Side chains at the interface of a nanobody and a HicB-like antitoxin

The surface covered by this nanobody had two parts: a helix whose acidic residues flanked a small nonpolar patch and continued into a loop, and neighbouring strands that exposed a valine and a tyrosine. It belonged to the target, a HicB-like antitoxin domain-containing protein. In the starting design, CDR2 lay along the helix and loop, CDR3 covered the strands, and CDR1 and the framework added further contacts. All structures and outcomes here were computed, not measured.

Target sequence: MRTYPVIIEQDDTGYVVSCPSFHGCYSQGDTIDEALKNIKEAIELCLDDEEIPIGSVIVGNVVLER

Starting nanobody: EVQLVESGGGLVQPGRSLTLSCAASGFTFIPDIMGWYRQAPGKQRELVAAITRRRARDADSVKGRFTISRDNAKNSIYLQMNSLRPEDTALYYCAAWDDDDERFYWGQGTQVTVSS

Numbering runs sequentially along each chain and follows no antibody scheme. Every swap was made in the binder, and each mutant was built on and compared with the baseline, the best design up to that point.

1. A56->K put a long, positive side chain in CDR2, where alanine had only grazed target L45. The mutant ranked worse than the baseline. It could not be placed reliably on the target, so no contacts were available to explain the result.

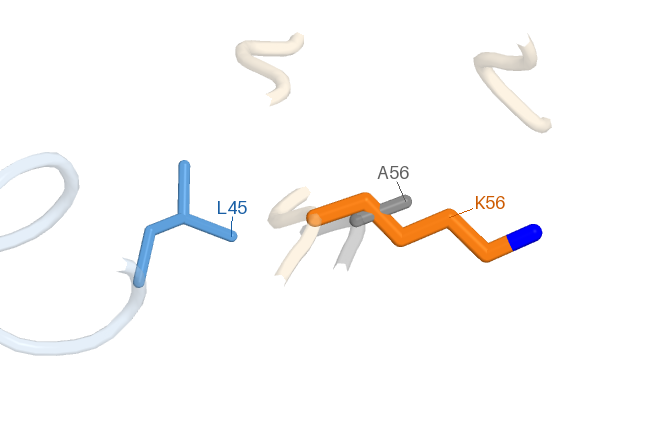
A56->K near target L45, laid onto the earlier design's pose, with the old side chain gray, the new one orange and target residues blue. In every panel, a dashed line is a polar contact in that particular model; some don't hold up in repeat predictions, and the text doesn't count them.

2. R55->V replaced a CDR2 arginine that lay against target D48 and D49 and hydrogen-bonded to the D48 backbone. Predicted affinity increased, and the swap was kept. Valine touched both aspartates, and binder R57 gained a salt bridge to target D48, although binder Y37 and R54 each lost a hydrogen bond. The shorter side chain may have given R57 better access to D48.

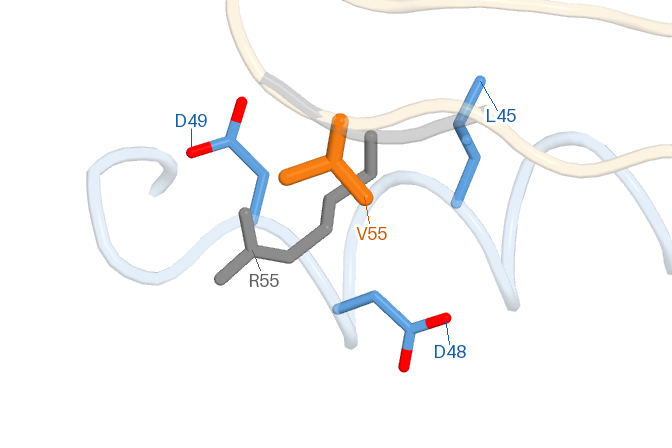
R55->V with target L45, D48 and D49.

3. D32->E added one methylene to a CDR1 residue that rested on target G24. This mutant scored above the baseline and replaced it. Glutamate kept that contact and reached target I52, which apparently outweighed bringing its negative charge near target D49.

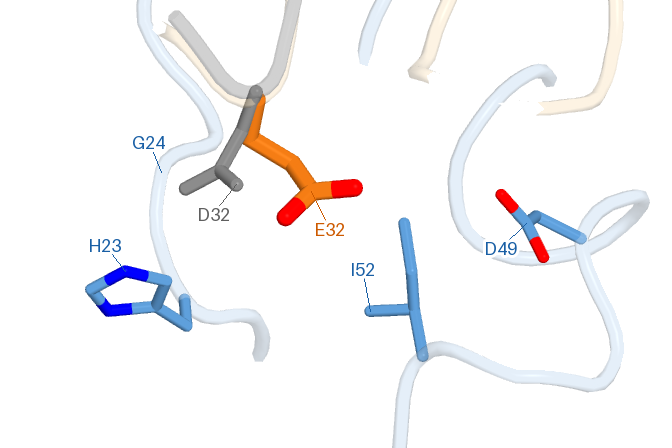
D32->E among target H23, G24, D49 and I52.

4. R57->N exchanged a CDR2 arginine that formed salt bridges with target E41 and D48 and lay across E44 and L45. Predicted affinity decreased sharply, and the model gave no dependable pose. Short, neutral asparagine probably could not stand in for a cation spanning two acids of the helix.

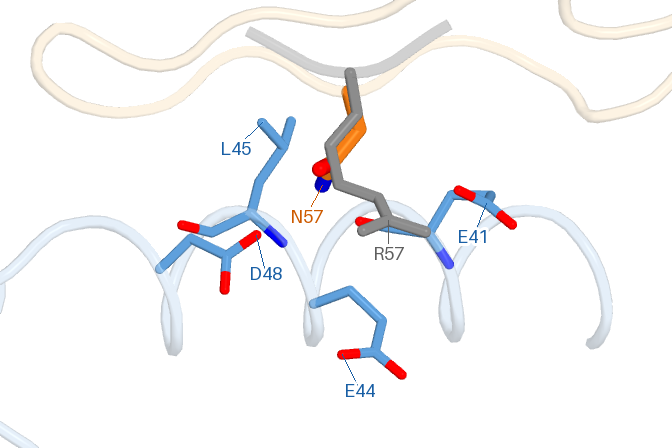
R57->N laid onto the earlier design's pose, with target E41, E44, L45 and D48.

5. T52->R and V55->K were made together in CDR2. The threonine had touched target L45, D49 and I52, with a hydrogen bond to D49, while the valine had touched target L45, D48 and D49. The pair was inferior by the score. Binder R52 formed salt bridges with target D49 and E51, binder R53 gained one with E51, and K55 lacked valine's contact with target L45. The added charge pairs did not pay off, but neither swap could be blamed alone.

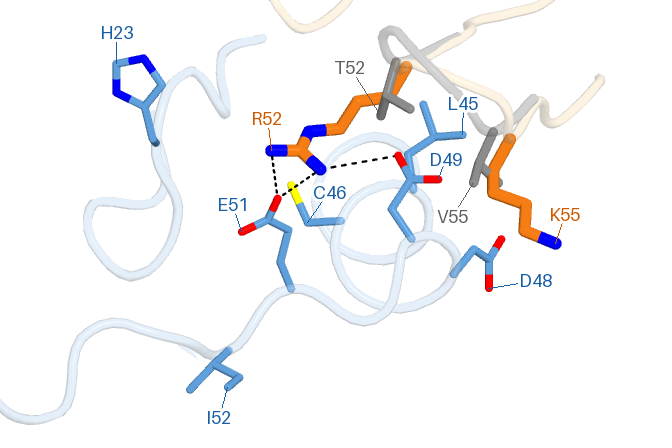
T52->R and V55->K with target L45, C46, D48, D49, E51 and I52.

6. E32->R reversed the charge of the residue that touched target G24 and I52 and sat near D49. The mutant ranked far worse. Arginine nevertheless made salt bridges to target D49 and E51 and a hydrogen bond to the H23 backbone. Both it and binder T52 were now out of contact with target I52, so lost nonpolar packing may have cost more than the ion pairs returned.

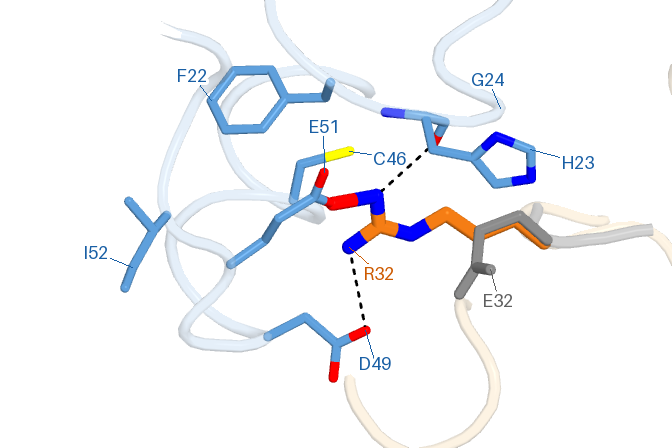
E32->R with target H23, G24, C46, D49, E51 and I52.

7. A50->I and R54->N changed two CDR2 residues: an alanine that scarcely reached target L45, and an arginine that lay on target D49 and E51 with a salt bridge to D49. Together they were predicted to boost binding, and both were carried forward. Isoleucine packed against target E41, A42 and L45, while asparagine hydrogen-bonded to D49 and E51. The gain could have come from fuller coverage of the helix, the new polar contacts, or both.

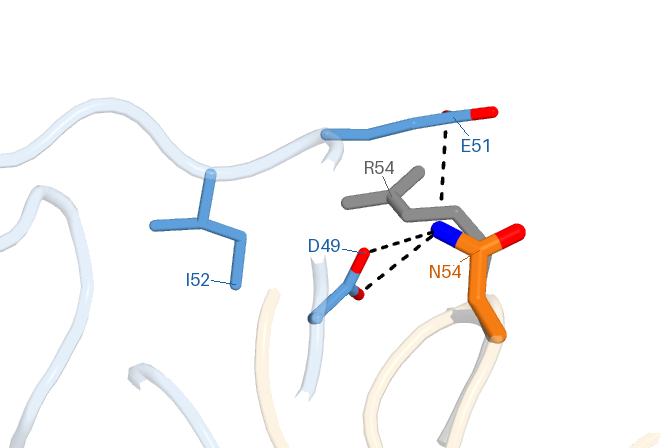
R54->N beside target D49, E51 and I52.

8. E32->A trimmed away the glutamate that contacted target G24 and I52. The mutant scored below the baseline. Alanine only brushed target H23 and G24, and two hydrogen bonds gained by the framework did not compensate. Reaching I52 seemed to matter more than relieving the repulsion from target D49.

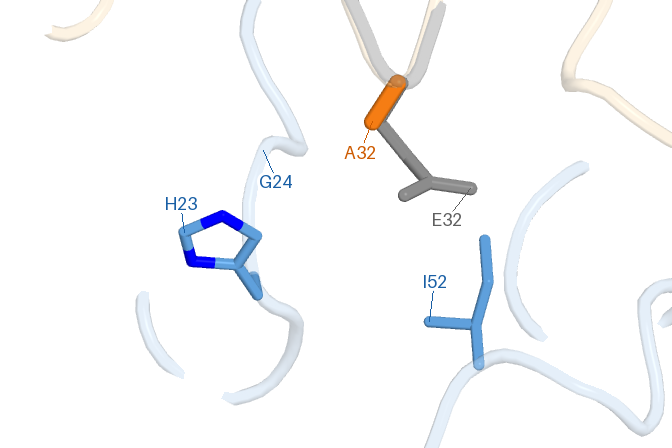
E32->A with target H23, G24 and I52.

9. W97->M and F104->H altered two CDR3 aromatics on the strands. Both had touched target V16 and Y26, and the phenylalanine also covered S27 and Q28. The double swap was predicted to diminish binding greatly, and its placement on the target was uncertain. Loss of broad nonpolar surface was a plausible cause, though this mutant did not separate the two effects.

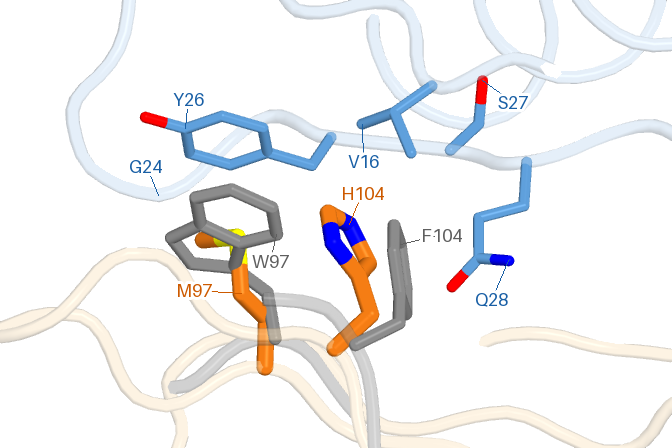
W97->M and F104->H with target V16, G24, Y26, S27 and Q28.

10. V55->L lengthened the side chain lying against target L45, D48 and D49. Predicted affinity decreased. Leucine kept the aspartates but missed L45, as did binder I33, and binder R57 lost its salt bridge to target D48. As with arginine at this position, a longer side chain may have interfered with that bridge.

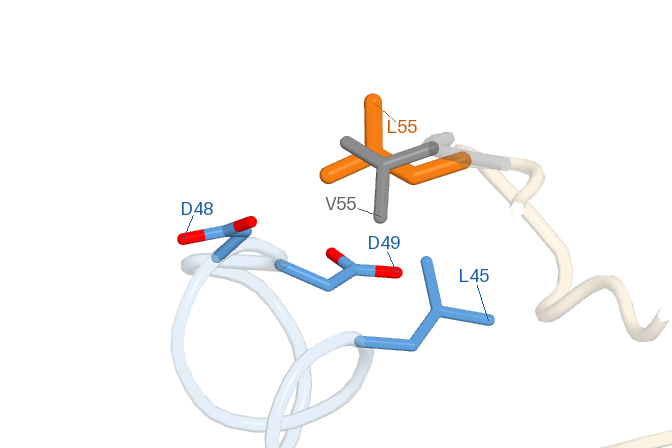
V55->L beside target L45, D48 and D49.

11. R57->Y put an aromatic ring in place of the arginine that bridged target E41 and D48. The mutant scored far below the baseline and yielded no trustworthy pose. Bulk and a hydroxyl group were apparently no substitute for positive charge on this acidic helix.

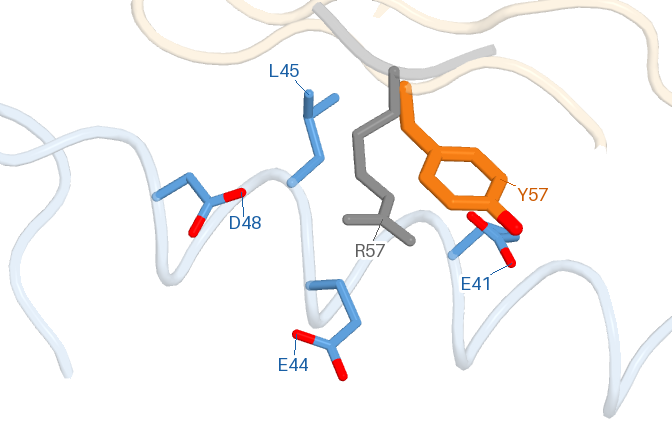
R57->Y laid onto the earlier design's pose, with target E41, E44, L45 and D48.

12. A56->T introduced a small, branched, polar residue where alanine skimmed target L45. The mutant ranked about level with the baseline, so alanine stayed. Threonine made equally little contact, while binder R57 gained packing on target E41 and lost its bridge to D48. Those changes may have offset each other, and losing that bridge was evidently not always costly.

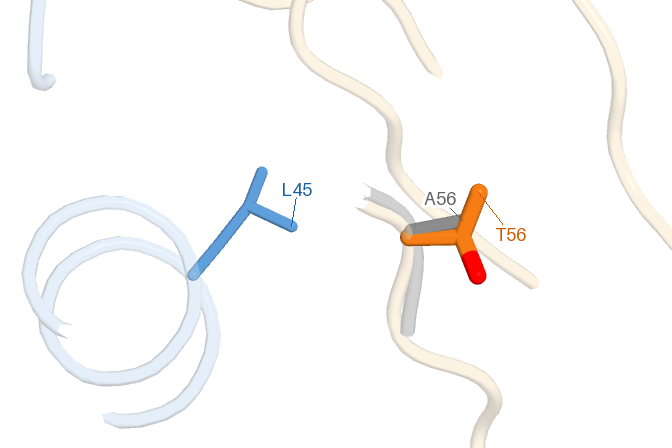
A56->T near target L45.

13. R57->A left only a methyl group where arginine had paired with target E41 and D48 and covered E44 and L45. The result was far inferior by the score. Alanine retained just a glancing contact with target L45, and binder I33 lost its own contact there. With asparagine and tyrosine, this suggested that the position needed both reach and charge.

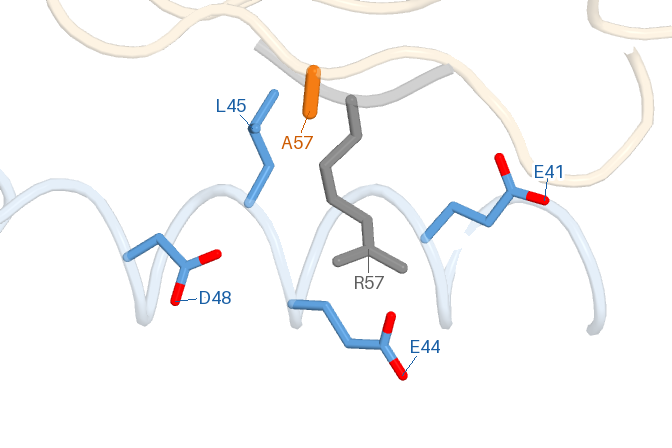
R57->A with target E41, E44, L45 and D48.

14. I33->Y enlarged a CDR1 residue that rested against target L45. Predicted affinity decreased steeply, and no pose could be assigned with confidence. The ring may have been too large for the space, but there were no modelled contacts to confirm this.

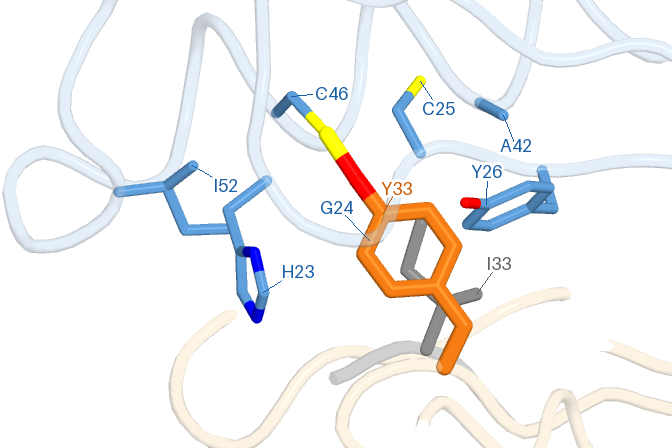
I33->Y among target H23, G24, C25, Y26, A42, C46 and I52.

15. F104->W widened the CDR3 ring that lay over target V16, Y26, S27 and Q28. The mutant was superior by the score and became the baseline. Tryptophan touched the same residues, so its larger indole ring probably covered the existing patch more fully.

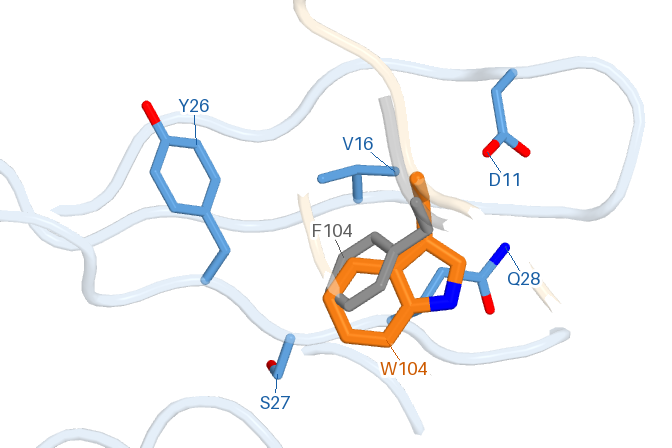
F104->W with target D11, V16, Y26, S27 and Q28.

16. W97->M, now made alone, replaced the tryptophan on target V16 and Y26. The mutant ranked worse. Methionine held Y26 but lost V16, and new hydrogen bonds from binder Y37 and D99 did not make up the difference. A thin, flexible chain presumably covered the strands less well than a flat ring.

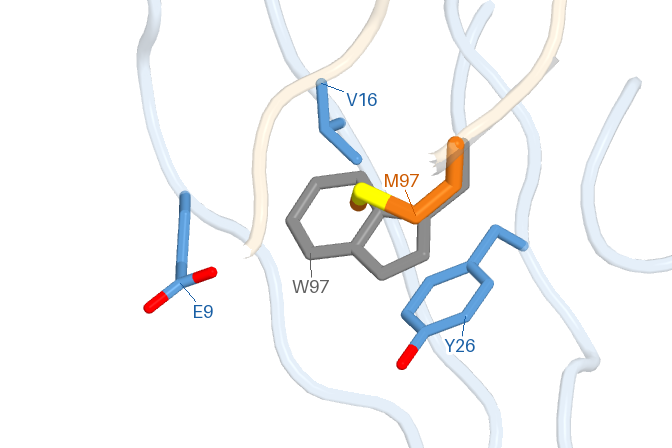
W97->M beside target E9, V16 and Y26.

17. E32->D and W104->F restored two starting residues, where glutamate had touched target G24 and I52 and tryptophan had covered the strands. The pair scored far below the baseline. Aspartate hydrogen-bonded to target H23 but lost both packing contacts, while phenylalanine kept the same partners as tryptophan. Given mutants 3 and 15, both reversals likely contributed.

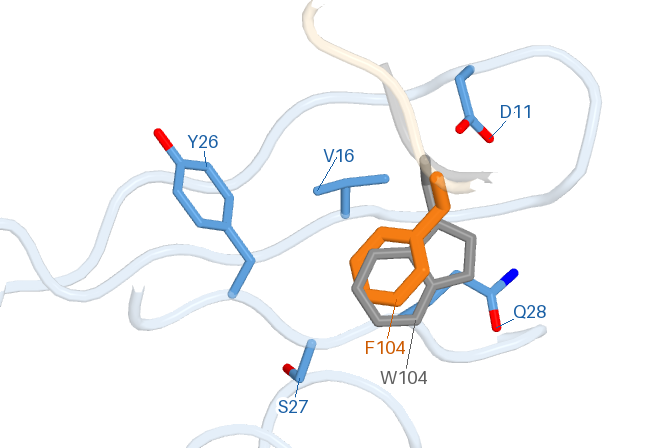
W104->F with target D11, V16, Y26, S27 and Q28.

18. V55->R returned arginine to the position touching target L45, D48 and D49. This was predicted to diminish binding substantially, and the complex could not be modelled reliably. The direction agreed with mutant 2, but arginine had been accommodated in the starting design, so the size of the loss remained unexplained.

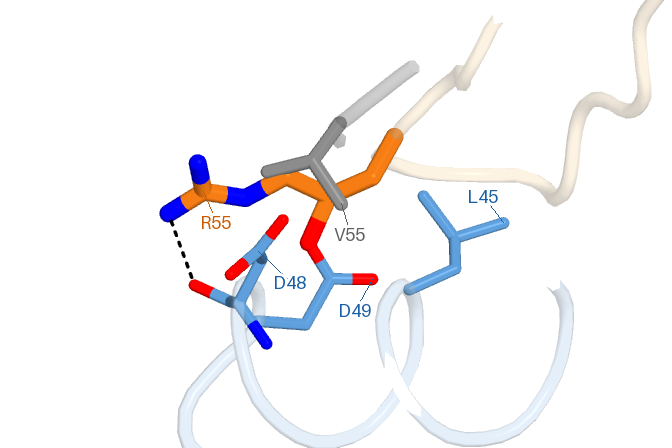
V55->R with target L45, D48 and D49.

19. W97->A removed the ring that lay on target V16 and Y26. Predicted affinity decreased. Like methionine, alanine kept Y26 and lost V16, again pointing to coverage of the strands. In addition, binder E102 came near the like-charged target E9, and binder Q44 lost its contacts with target D30 and E34.

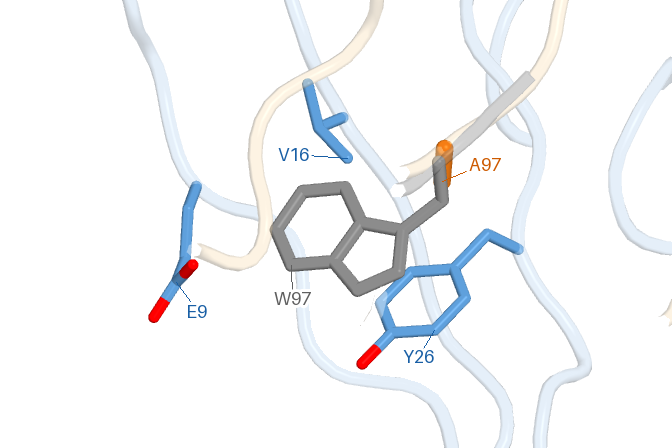
W97->A beside target E9, V16 and Y26.

The best design overall was mutant 15, which carried D32->E, A50->I, R54->N, R55->V and F104->W. It ranked far better than the start, and its interface was predicted with confidence.

Final nanobody: EVQLVESGGGLVQPGRSLTLSCAASGFTFIPEIMGWYRQAPGKQRELVAIITRNVARDADSVKGRFTISRDNAKNSIYLQMNSLRPEDTALYYCAAWDDDDERWYWGQGTQVTVSS

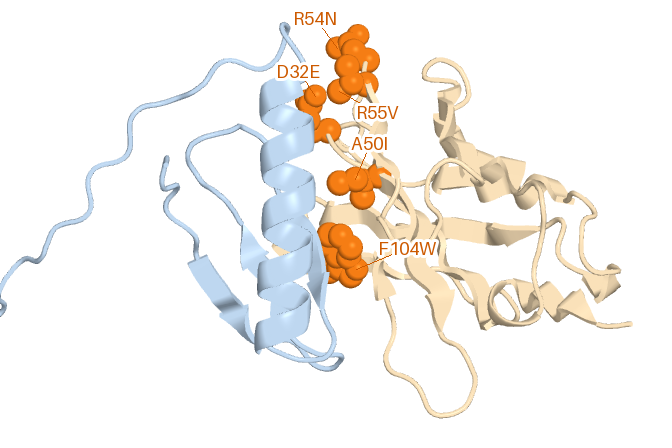
The final complex, with the target pale blue, the binder pale orange and side chains that differ from the start as orange spheres.

On the helix, the predictions favored nonpolar packing around target L45 combined with one well-placed cation. Binder I33, I50, T52 and V55 supplied the packing, and R57 spanned target E41 and D48; every replacement tried for that arginine ranked far worse. Along the loops, they favored glutamate at binder position 32, long enough to reach target I52. Binder N54 hydrogen-bonded to target D49 and E51, although its contribution was never separated from that of I50. On the strands, they favored tryptophan at binder positions 97 and 104, over target V16 and Y26, with framework residues Q44, R45, L47 and W106 completing the interface.

The predictions argued against shrinking either tryptophan, shortening E32, lengthening V55 or putting tyrosine at binder position 33. They also discouraged adding positive charge simply because the target was acidic: mutants that introduced it at binder positions 32, 52, 55 or 56 all ranked lower, even when new salt bridges formed.